# Exploring a nanobody interface with a YlbF family regulator

The target was a YlbF family regulator from Enterococcus.

Target sequence: MIYDEAFFEIEDQIDSLVTVIKASETCRNYQIAKQTMHQDPVAQELMRTFSEKKLDFERIEAYGAYAPDFKEKKRAMRTAKRQLDLNEQVSEYRWSETQLQRLLDELTVAISTCFSPTVKVDAGSPFFQSKSSCGGNCHARG

Starting nanobody, numbered sequentially along the chain: EVQLVESGGGVVQPGGSLRLSCVASRITKSIDGMAWYRQTPGNQRDWLATIDNEGDPNYADSVKGRFTVSRDNAKNTVYLQMNSLRPEDTALYYCRDLDYGYWGQGTLVTVSS

Backbone model:
């Protein structure tokens, strides 16, 4: 990579873009929803309940049909997961996360298509990698 | 990455019916649970219905008796049958998977005379 005047201008434009994104209503809604969920005692209790039921099921999962309470513990875990996911604060957090992810994905596509439809942008830079829309948050492991 | 696509929205007269579809793609397993929501301008999304992997539905009081959720696991599709539609049912309708938490982009339903 050549560190010329054009490269340093590119870095300045990236910094400006990040500043605008952070000031956007989409990003602010995400931060508010995240904080609101973490401060909500009902959402916190639902998270604790799901974690407890998940652990209970995982302890006996390997035994399958030989575990006398397999179906009961599986159903308890699924019920707790459903109640957690349907909680208003959790749902709003996931919604706002999805909107932010869509914004970042649109930016990535716009940058890529400026060169050609076949050029793939390598996300090696922290700016692009920190925008992974499906980091640990997108997988519904419980 | 899971992708949810809603379809079936449109313009309908009061008392009419529509069936919405939500197709999940780019998945390796059947979706365990799915929910329907709707949103009017200036408001948060309202939960309408949920269906689990066994086909057991739950409904919000506001739509109970008029809306029916169902699923076709072979097609990874969830349906919302909406009957006796009213002007207040005008909204953007979303599906949401309850395994991964993804949302679709929505389909517009307009009920007007």
């Amino acid at each position: 990579m050549i560190y010329d005047e054009a490269f340093f201008e590119i870095e300045d434009q990236i910094d400006s873009l990040v500043t605008v994104i952070k000031a956007s209503e989409t990003c602010r809604n995400y931060q508010i929803a995240k904080q609101t969920m973490h401060q909500d005692p009902v959402a916190q209790e639902l998270m604790r309940t799901f974690s407890e039921k998940k652990l209970d099921f995982e302890r006996i999962e390997a035994y399958g049909a030989y575990a006398p309470d397999f179906k009961e513990k599986k159903r308890a875990m699924r019920t707790a997961k459903r109640q957690l996911d349907l909680n208003e604060q959790v749902s709003e957090y996931r919604w706002s996360e999805t909107q932010l992810q869509r914004l970042l994905d649109e930016l990535t596509v716009a940058i890529s298509t400026c060169f050609s439809p076949t050029v793939k942008v390598d996300a090696g830079s922290p700016f692009f990698q920190s925008k992974s829309s499906c980091g640990g948050n997108c997988h519904a492991r419980g | 990455e899971v992708q949810l696509v809603e379809s079936g929205g449109g313009v309908v007269q009061p008392g009419g019916s529509l069936r919405l579809s939500c197709v999940a793609s780019r998945i390796t397993k059947s979706i365990d649970g799915m929910a329907w929501y709707r949103q009017t301008p200036g408001n948060q999304r309202d939960w309408l219905a949920t269906i689990d992997n066994e086909g057991d539905p739950n409904y919000a009081d506001s739509v109970k008796g008029r809306f029916t959720v169902s699923r076709d696991n072979a097609k990874n599709t969830v349906y919302l049958q909406m009957n006796s539609l009213r002007p207040e049912d005008t909204a953007l309708y979303y599906c949401r998977d309850l395994d991964y938490g993804y949302w679709g982009q929505g389909t517009l339903v307009t009920v007007s005379s």

All structures and binding effects described here were predicted by computation, and none was measured.

## Trial 1: E54->M

With E54->M, the nanobody came out behind the starting design in the prediction. E54, in CDR2, had formed a salt bridge with the target's R75, and the variant could not be placed confidently on the target. Methionine has no charge to offer an arginine, which may explain the setback. The starting design remained the parent.

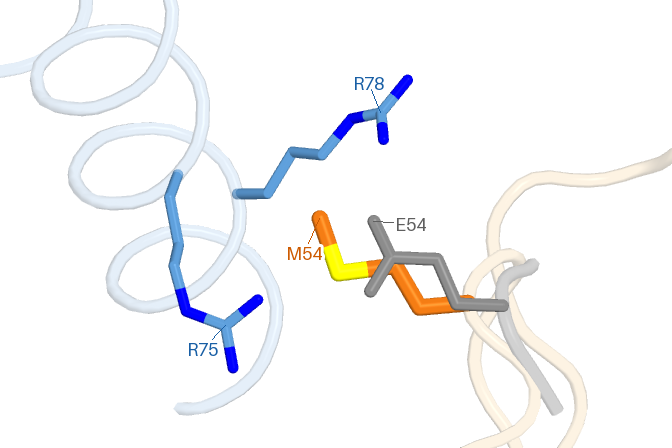
E54->M near target R75 and R78, overlaid on the parent's pose, with the old side chain gray, the new one orange and target residues blue. In every panel, a dashed line is a polar contact in that particular model; the text goes by what most predictions agree on, which may be fewer bonds.

## Trial 2: L98->F

L98->F made the modelled interaction stronger. This CDR3 position kept its backbone hydrogen bond to target K81 and now also packed against target D85 and L86, although binder Q44 lost its contact with target E92. The broad ring probably covered this patch of helix better than leucine had. The variant became the parent.

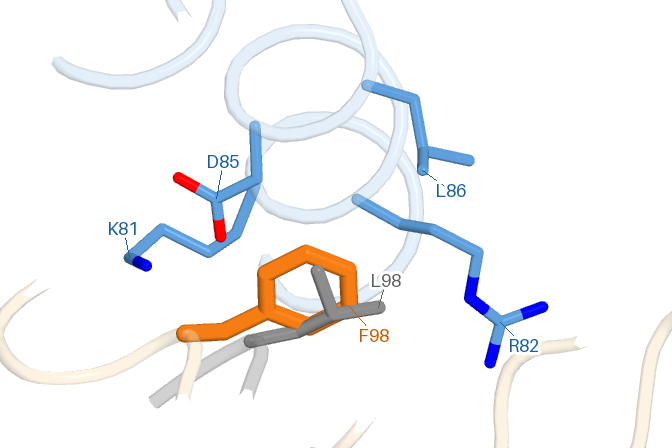
L98->F beside target K81, R82, D85 and L86.

## Trial 3: N53->S/F98->L

The modelled interface deteriorated with N53->S/F98->L. In CDR2, serine only grazed target R78, as asparagine had. The restored leucine kept the bond to target K81 and this time reached D85 and L86, while binder D32 and D99 gained contacts with target R78 and K81, respectively. The contacts therefore did not explain the decline, though it fitted the earlier preference for phenylalanine.

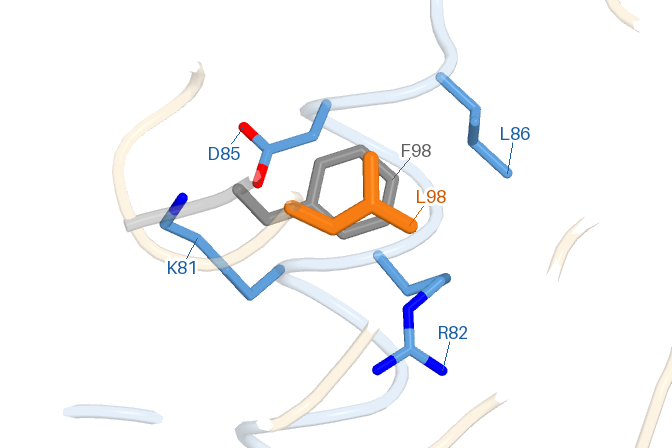
F98->L with target K81, R82, D85 and L86.

## Trial 4: D32->E/F98->Y

D32->E/F98->Y came out far behind in the prediction, with no reliable binding arrangement. In the parent, D32 of CDR1 formed a salt bridge with target R78. Glutamate keeps that charge but holds it farther out, while tyrosine adds a hydroxyl to the ring beside target D85 and L86. Either could have spoiled the fit.

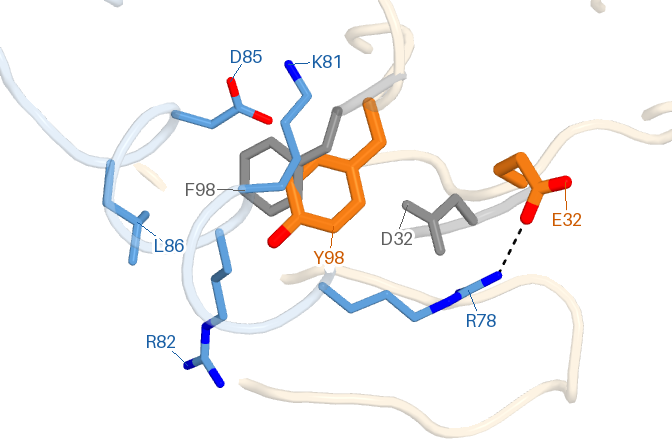
D32->E/F98->Y near target R78, K81, R82, D85 and L86.

## Trial 5: D56->W/N58->K

After D56->W/N58->K, the modelled interaction was much weaker and the pose uncertain. Neither CDR2 residue had done much directly: D56 had no consistent target contact, and N58 only brushed target R82. Removing an acid and adding a base may have been costly beside the target's arginines, though tryptophan's bulk could also have mattered.

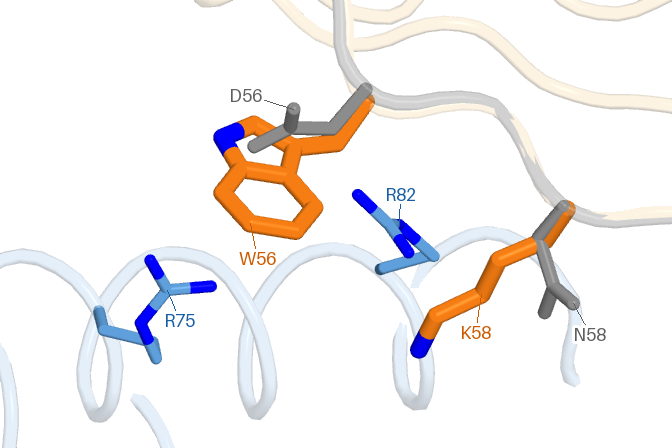
D56->W/N58->K overlaid on the parent's pose, near target R75 and R82.

## Trial 6: D52->E/F98->H

The pair D52->E/F98->H made the modelled interface deteriorate sharply, leaving no dependable pose. D52, in CDR2, had formed a salt bridge with target R82, and a longer acid might not suit that spacing. Histidine also put a smaller, more polar ring where F98 had met target L86. Their effects could not be separated.

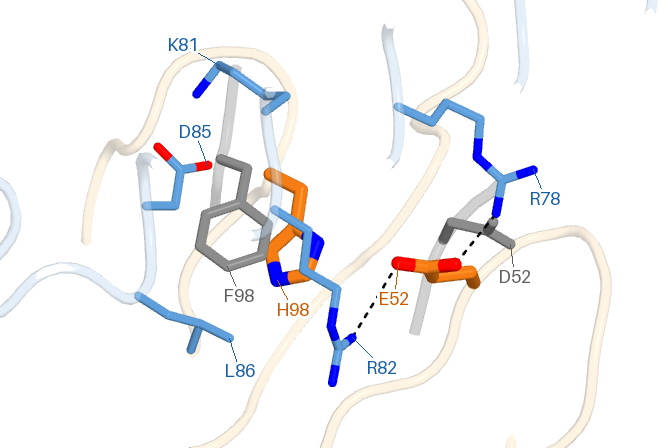
D52->E/F98->H beside target R78, K81, R82, D85 and L86.

## Trial 7: R96->T/F98->I

R96->T/F98->I fell far behind the parent in the prediction, and its placement was uncertain. R96, in CDR3, had hydrogen-bonded to the backbone of target D85 and rested against target S91. Threonine is probably too short to do the same, while branched isoleucine cannot reproduce the flat face of F98.

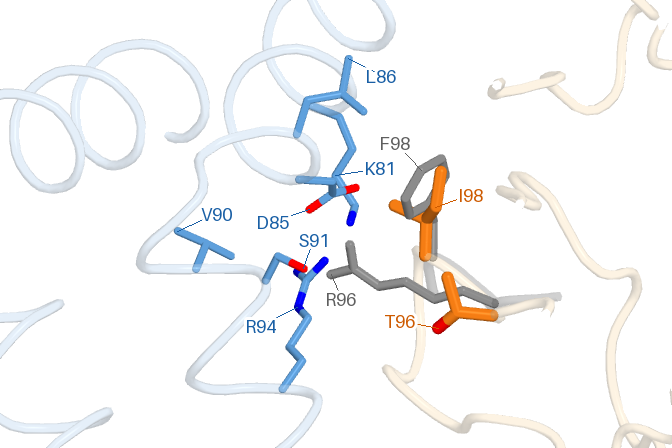
R96->T/F98->I with target K81, D85, L86, V90, S91 and R94.

## Trial 8: D52->W/Y100->W

For D52->W/Y100->W, the modelled interaction became much weaker, without a convincing pose. Tryptophan at 52 removed the charge that had paired with target R82. Y100, in CDR3, had only skimmed target R94. The lost salt bridge was a plausible cause, but either large ring might have crowded the interface.

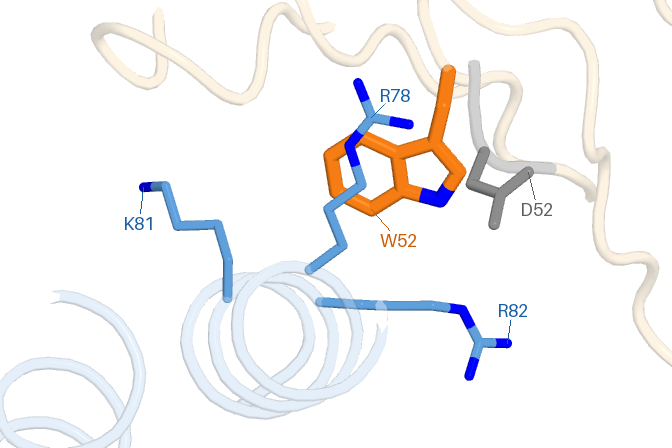
D52->W near target R78, K81 and R82.

## Trial 9: D52->Y/F98->A

The modelled interface deteriorated severely under D52->Y/F98->A, and no trustworthy arrangement emerged. Tyrosine could not supply aspartate's negative charge for target R82, and alanine removed the ring that had covered target D85 and L86. Either loss could have contributed, and the parent stayed as it was.

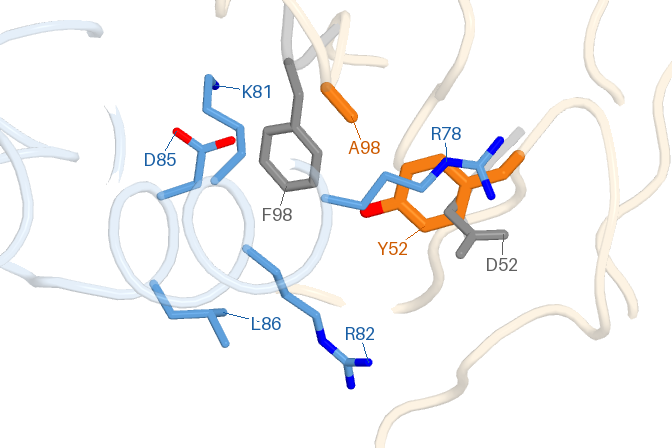
D52->Y/F98->A alongside target R78, K81, R82, D85 and L86.

## Trial 10: E54->G/F98->W

E54->G/F98->W finished far behind in the prediction, with its position on the target unresolved. In this parent, E54 only brushed target K74, but glycine removed a negative charge near a basic surface and may have loosened CDR2. Tryptophan might also have been too large for the spot F98 occupied against target D85 and L86.

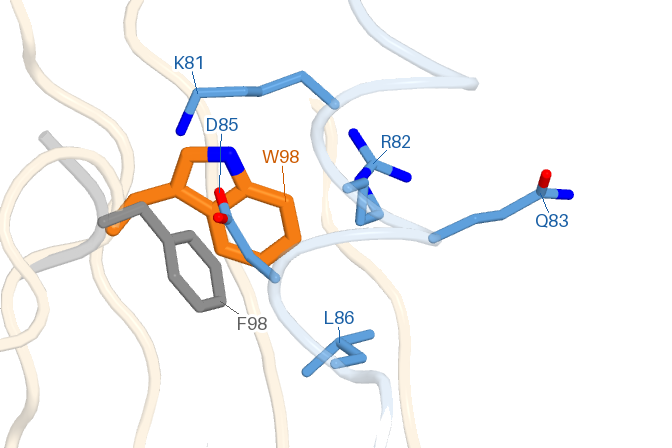
F98->W overlaid on the parent's pose, with target K81, R82, Q83, D85 and L86.

## Trial 11: N53->E

N53->E left the modelled interaction about as strong as before. Where asparagine had grazed target R78, glutamate packed against it and formed a salt bridge. Binder E54 regained its bridge to target R75, and Q44 again touched target E92. However, binder R96 now sat near the like-charged target R94, which may have offset those gains. The replacement was not kept.

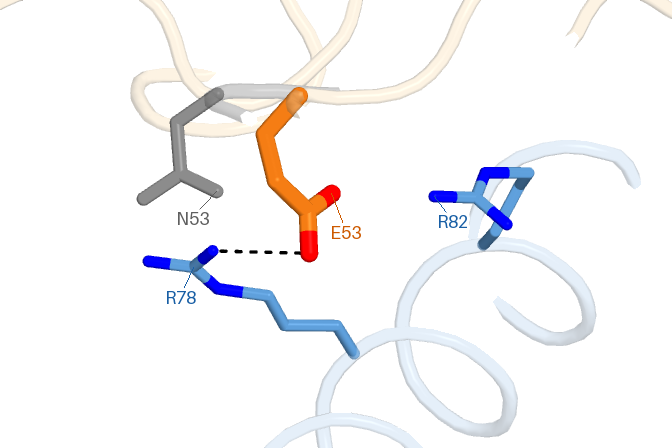
N53->E beside target R78 and R82.

## Trial 12: G101->W

With G101->W, the modelled interface deteriorated greatly and the pose became unreliable. This CDR3 glycine had been in slight contact with target R94 and T98. Putting the largest side chain where there had been none probably demanded more room than the site offered.

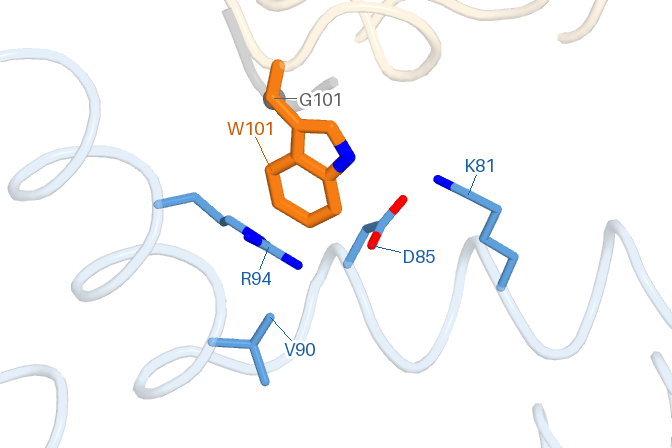
G101->W among target K81, D85, V90 and R94.

## Trial 13: N53->P/G101->N

N53->P/G101->N came out ahead in the prediction. The modest asparagine at 101 packed against target R94, while proline at 53 gave up the faint contact with target R78 and may have stiffened CDR2. Binder Y37 gained a hydrogen bond to target S91, and E54 replaced D32 as the salt-bridge partner of target R78. Binder T50 lost its packing against target L86. Neither replacement could be credited alone, and both passed into the new parent.

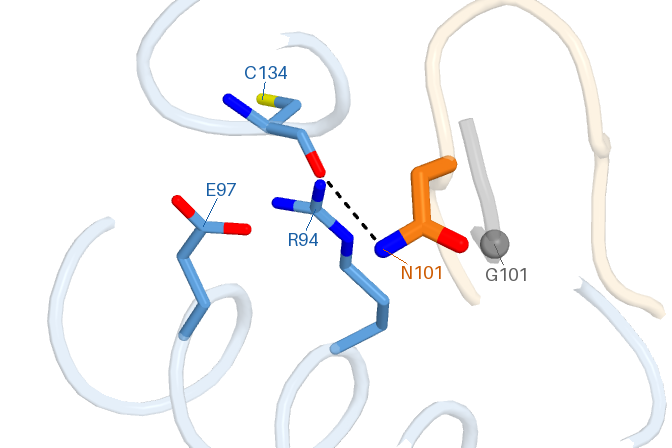
G101->N near target R94, E97 and C134.

## Trial 14: G55->E/Y102->I

The modelled interface improved with G55->E/Y102->I. Glutamate at 55, in CDR2, just reached target R75, where glycine had made no lasting contact. Isoleucine at 102, in CDR3, grazed target T98 as tyrosine had. Binder D52 gained packing against target R82 as T50 lost it, and E54 lost its bridge to target R78. Extra negative charge near the arginines may have helped, but the contacts offered no clear explanation. Both replacements were carried forward.

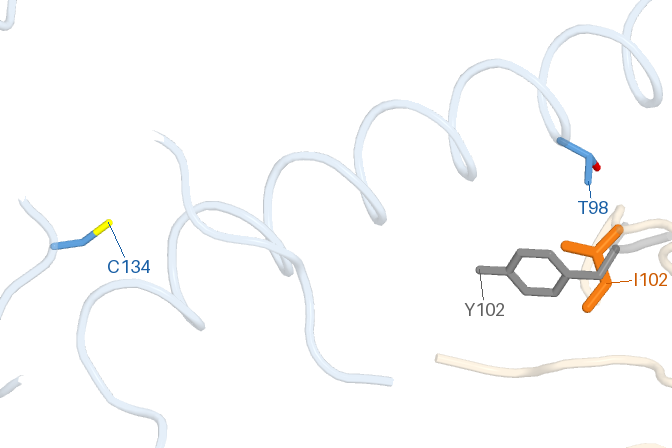
Y102->I beside target T98 and C134.

## Trial 15: D56->P

D56->P came out roughly level with the parent in the prediction. Neither residue made a consistent target contact, though binder Q44 lost its packing against target E92. The charge at 56 thus seemed dispensable in this parent, and the replacement was not adopted.

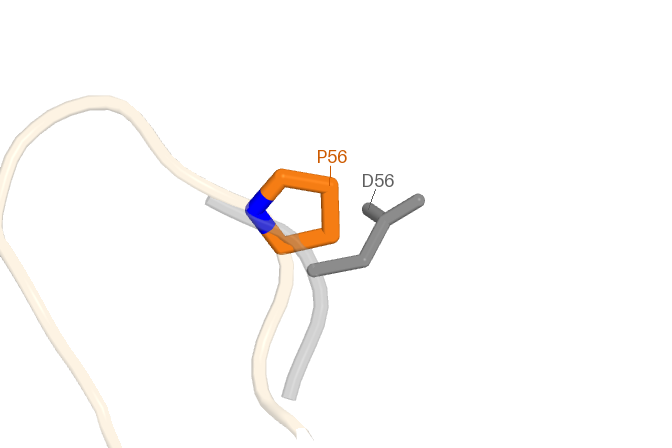
D56->P, with no target residue close enough to draw.

## Trial 16: K29->Q/Y100->N

K29->Q/Y100->N barely changed the strength of the modelled interaction. Neither position 29 in CDR1 nor position 100 in CDR3 engaged the target consistently, before or after, which probably explains the tolerance. The parent was retained.

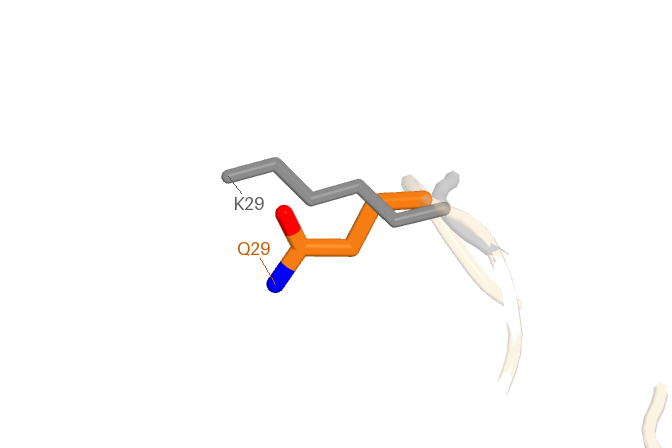
K29->Q, with no target residue within drawing range.

## What the predictions favored

The best design came from trial 14 and carried N53->P/G55->E/L98->F/G101->N/Y102->I. It came out far ahead of the start in the prediction, with a confidently modelled interface.

Final sequence: EVQLVESGGGVVQPGGSLRLSCVASRITKSIDGMAWYRQTPGNQRDWLATIDPEEDPNYADSVKGRFTVSRDNAKNTVYLQMNSLRPEDTALYYCRDFDYNIWGQGTLVTVSS

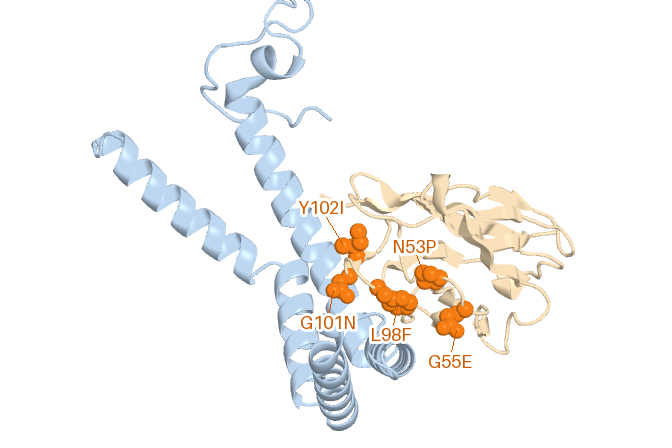
The final complex, with the target pale blue, the binder pale orange and side chains that differ from the start as orange spheres.

The predictions favored an acidic CDR2 facing the target's arginines, with the short D52 paired to target R82. In CDR3, they favored phenylalanine at 98, packed against target R82, D85 and L86, with its backbone bonded to K81. The long R96 reached the backbone of target D85 and hydrogen-bonded to S91, while a modest polar side chain at 101 rested against target R94.

The framework, untouched by these trials, carried much of the remaining interface. Binder R45 formed a salt bridge with target E92, which Q44 also touched, and W47 covered target L86. R45 and the aromatic Y94 and W103 packed against target W95. The backbone of binder W103 and G104 hydrogen-bonded to target R102, with Q105 packed against it.

The predictions argued against methionine at 54 and tryptophan at 101. They also disfavored every variant that replaced D32, D52, N58, R96 or F98, although those replacements always came in pairs. Positions 29, 56 and 100 tolerated some substitutions, and a new salt bridge from position 53 brought no net predicted gain.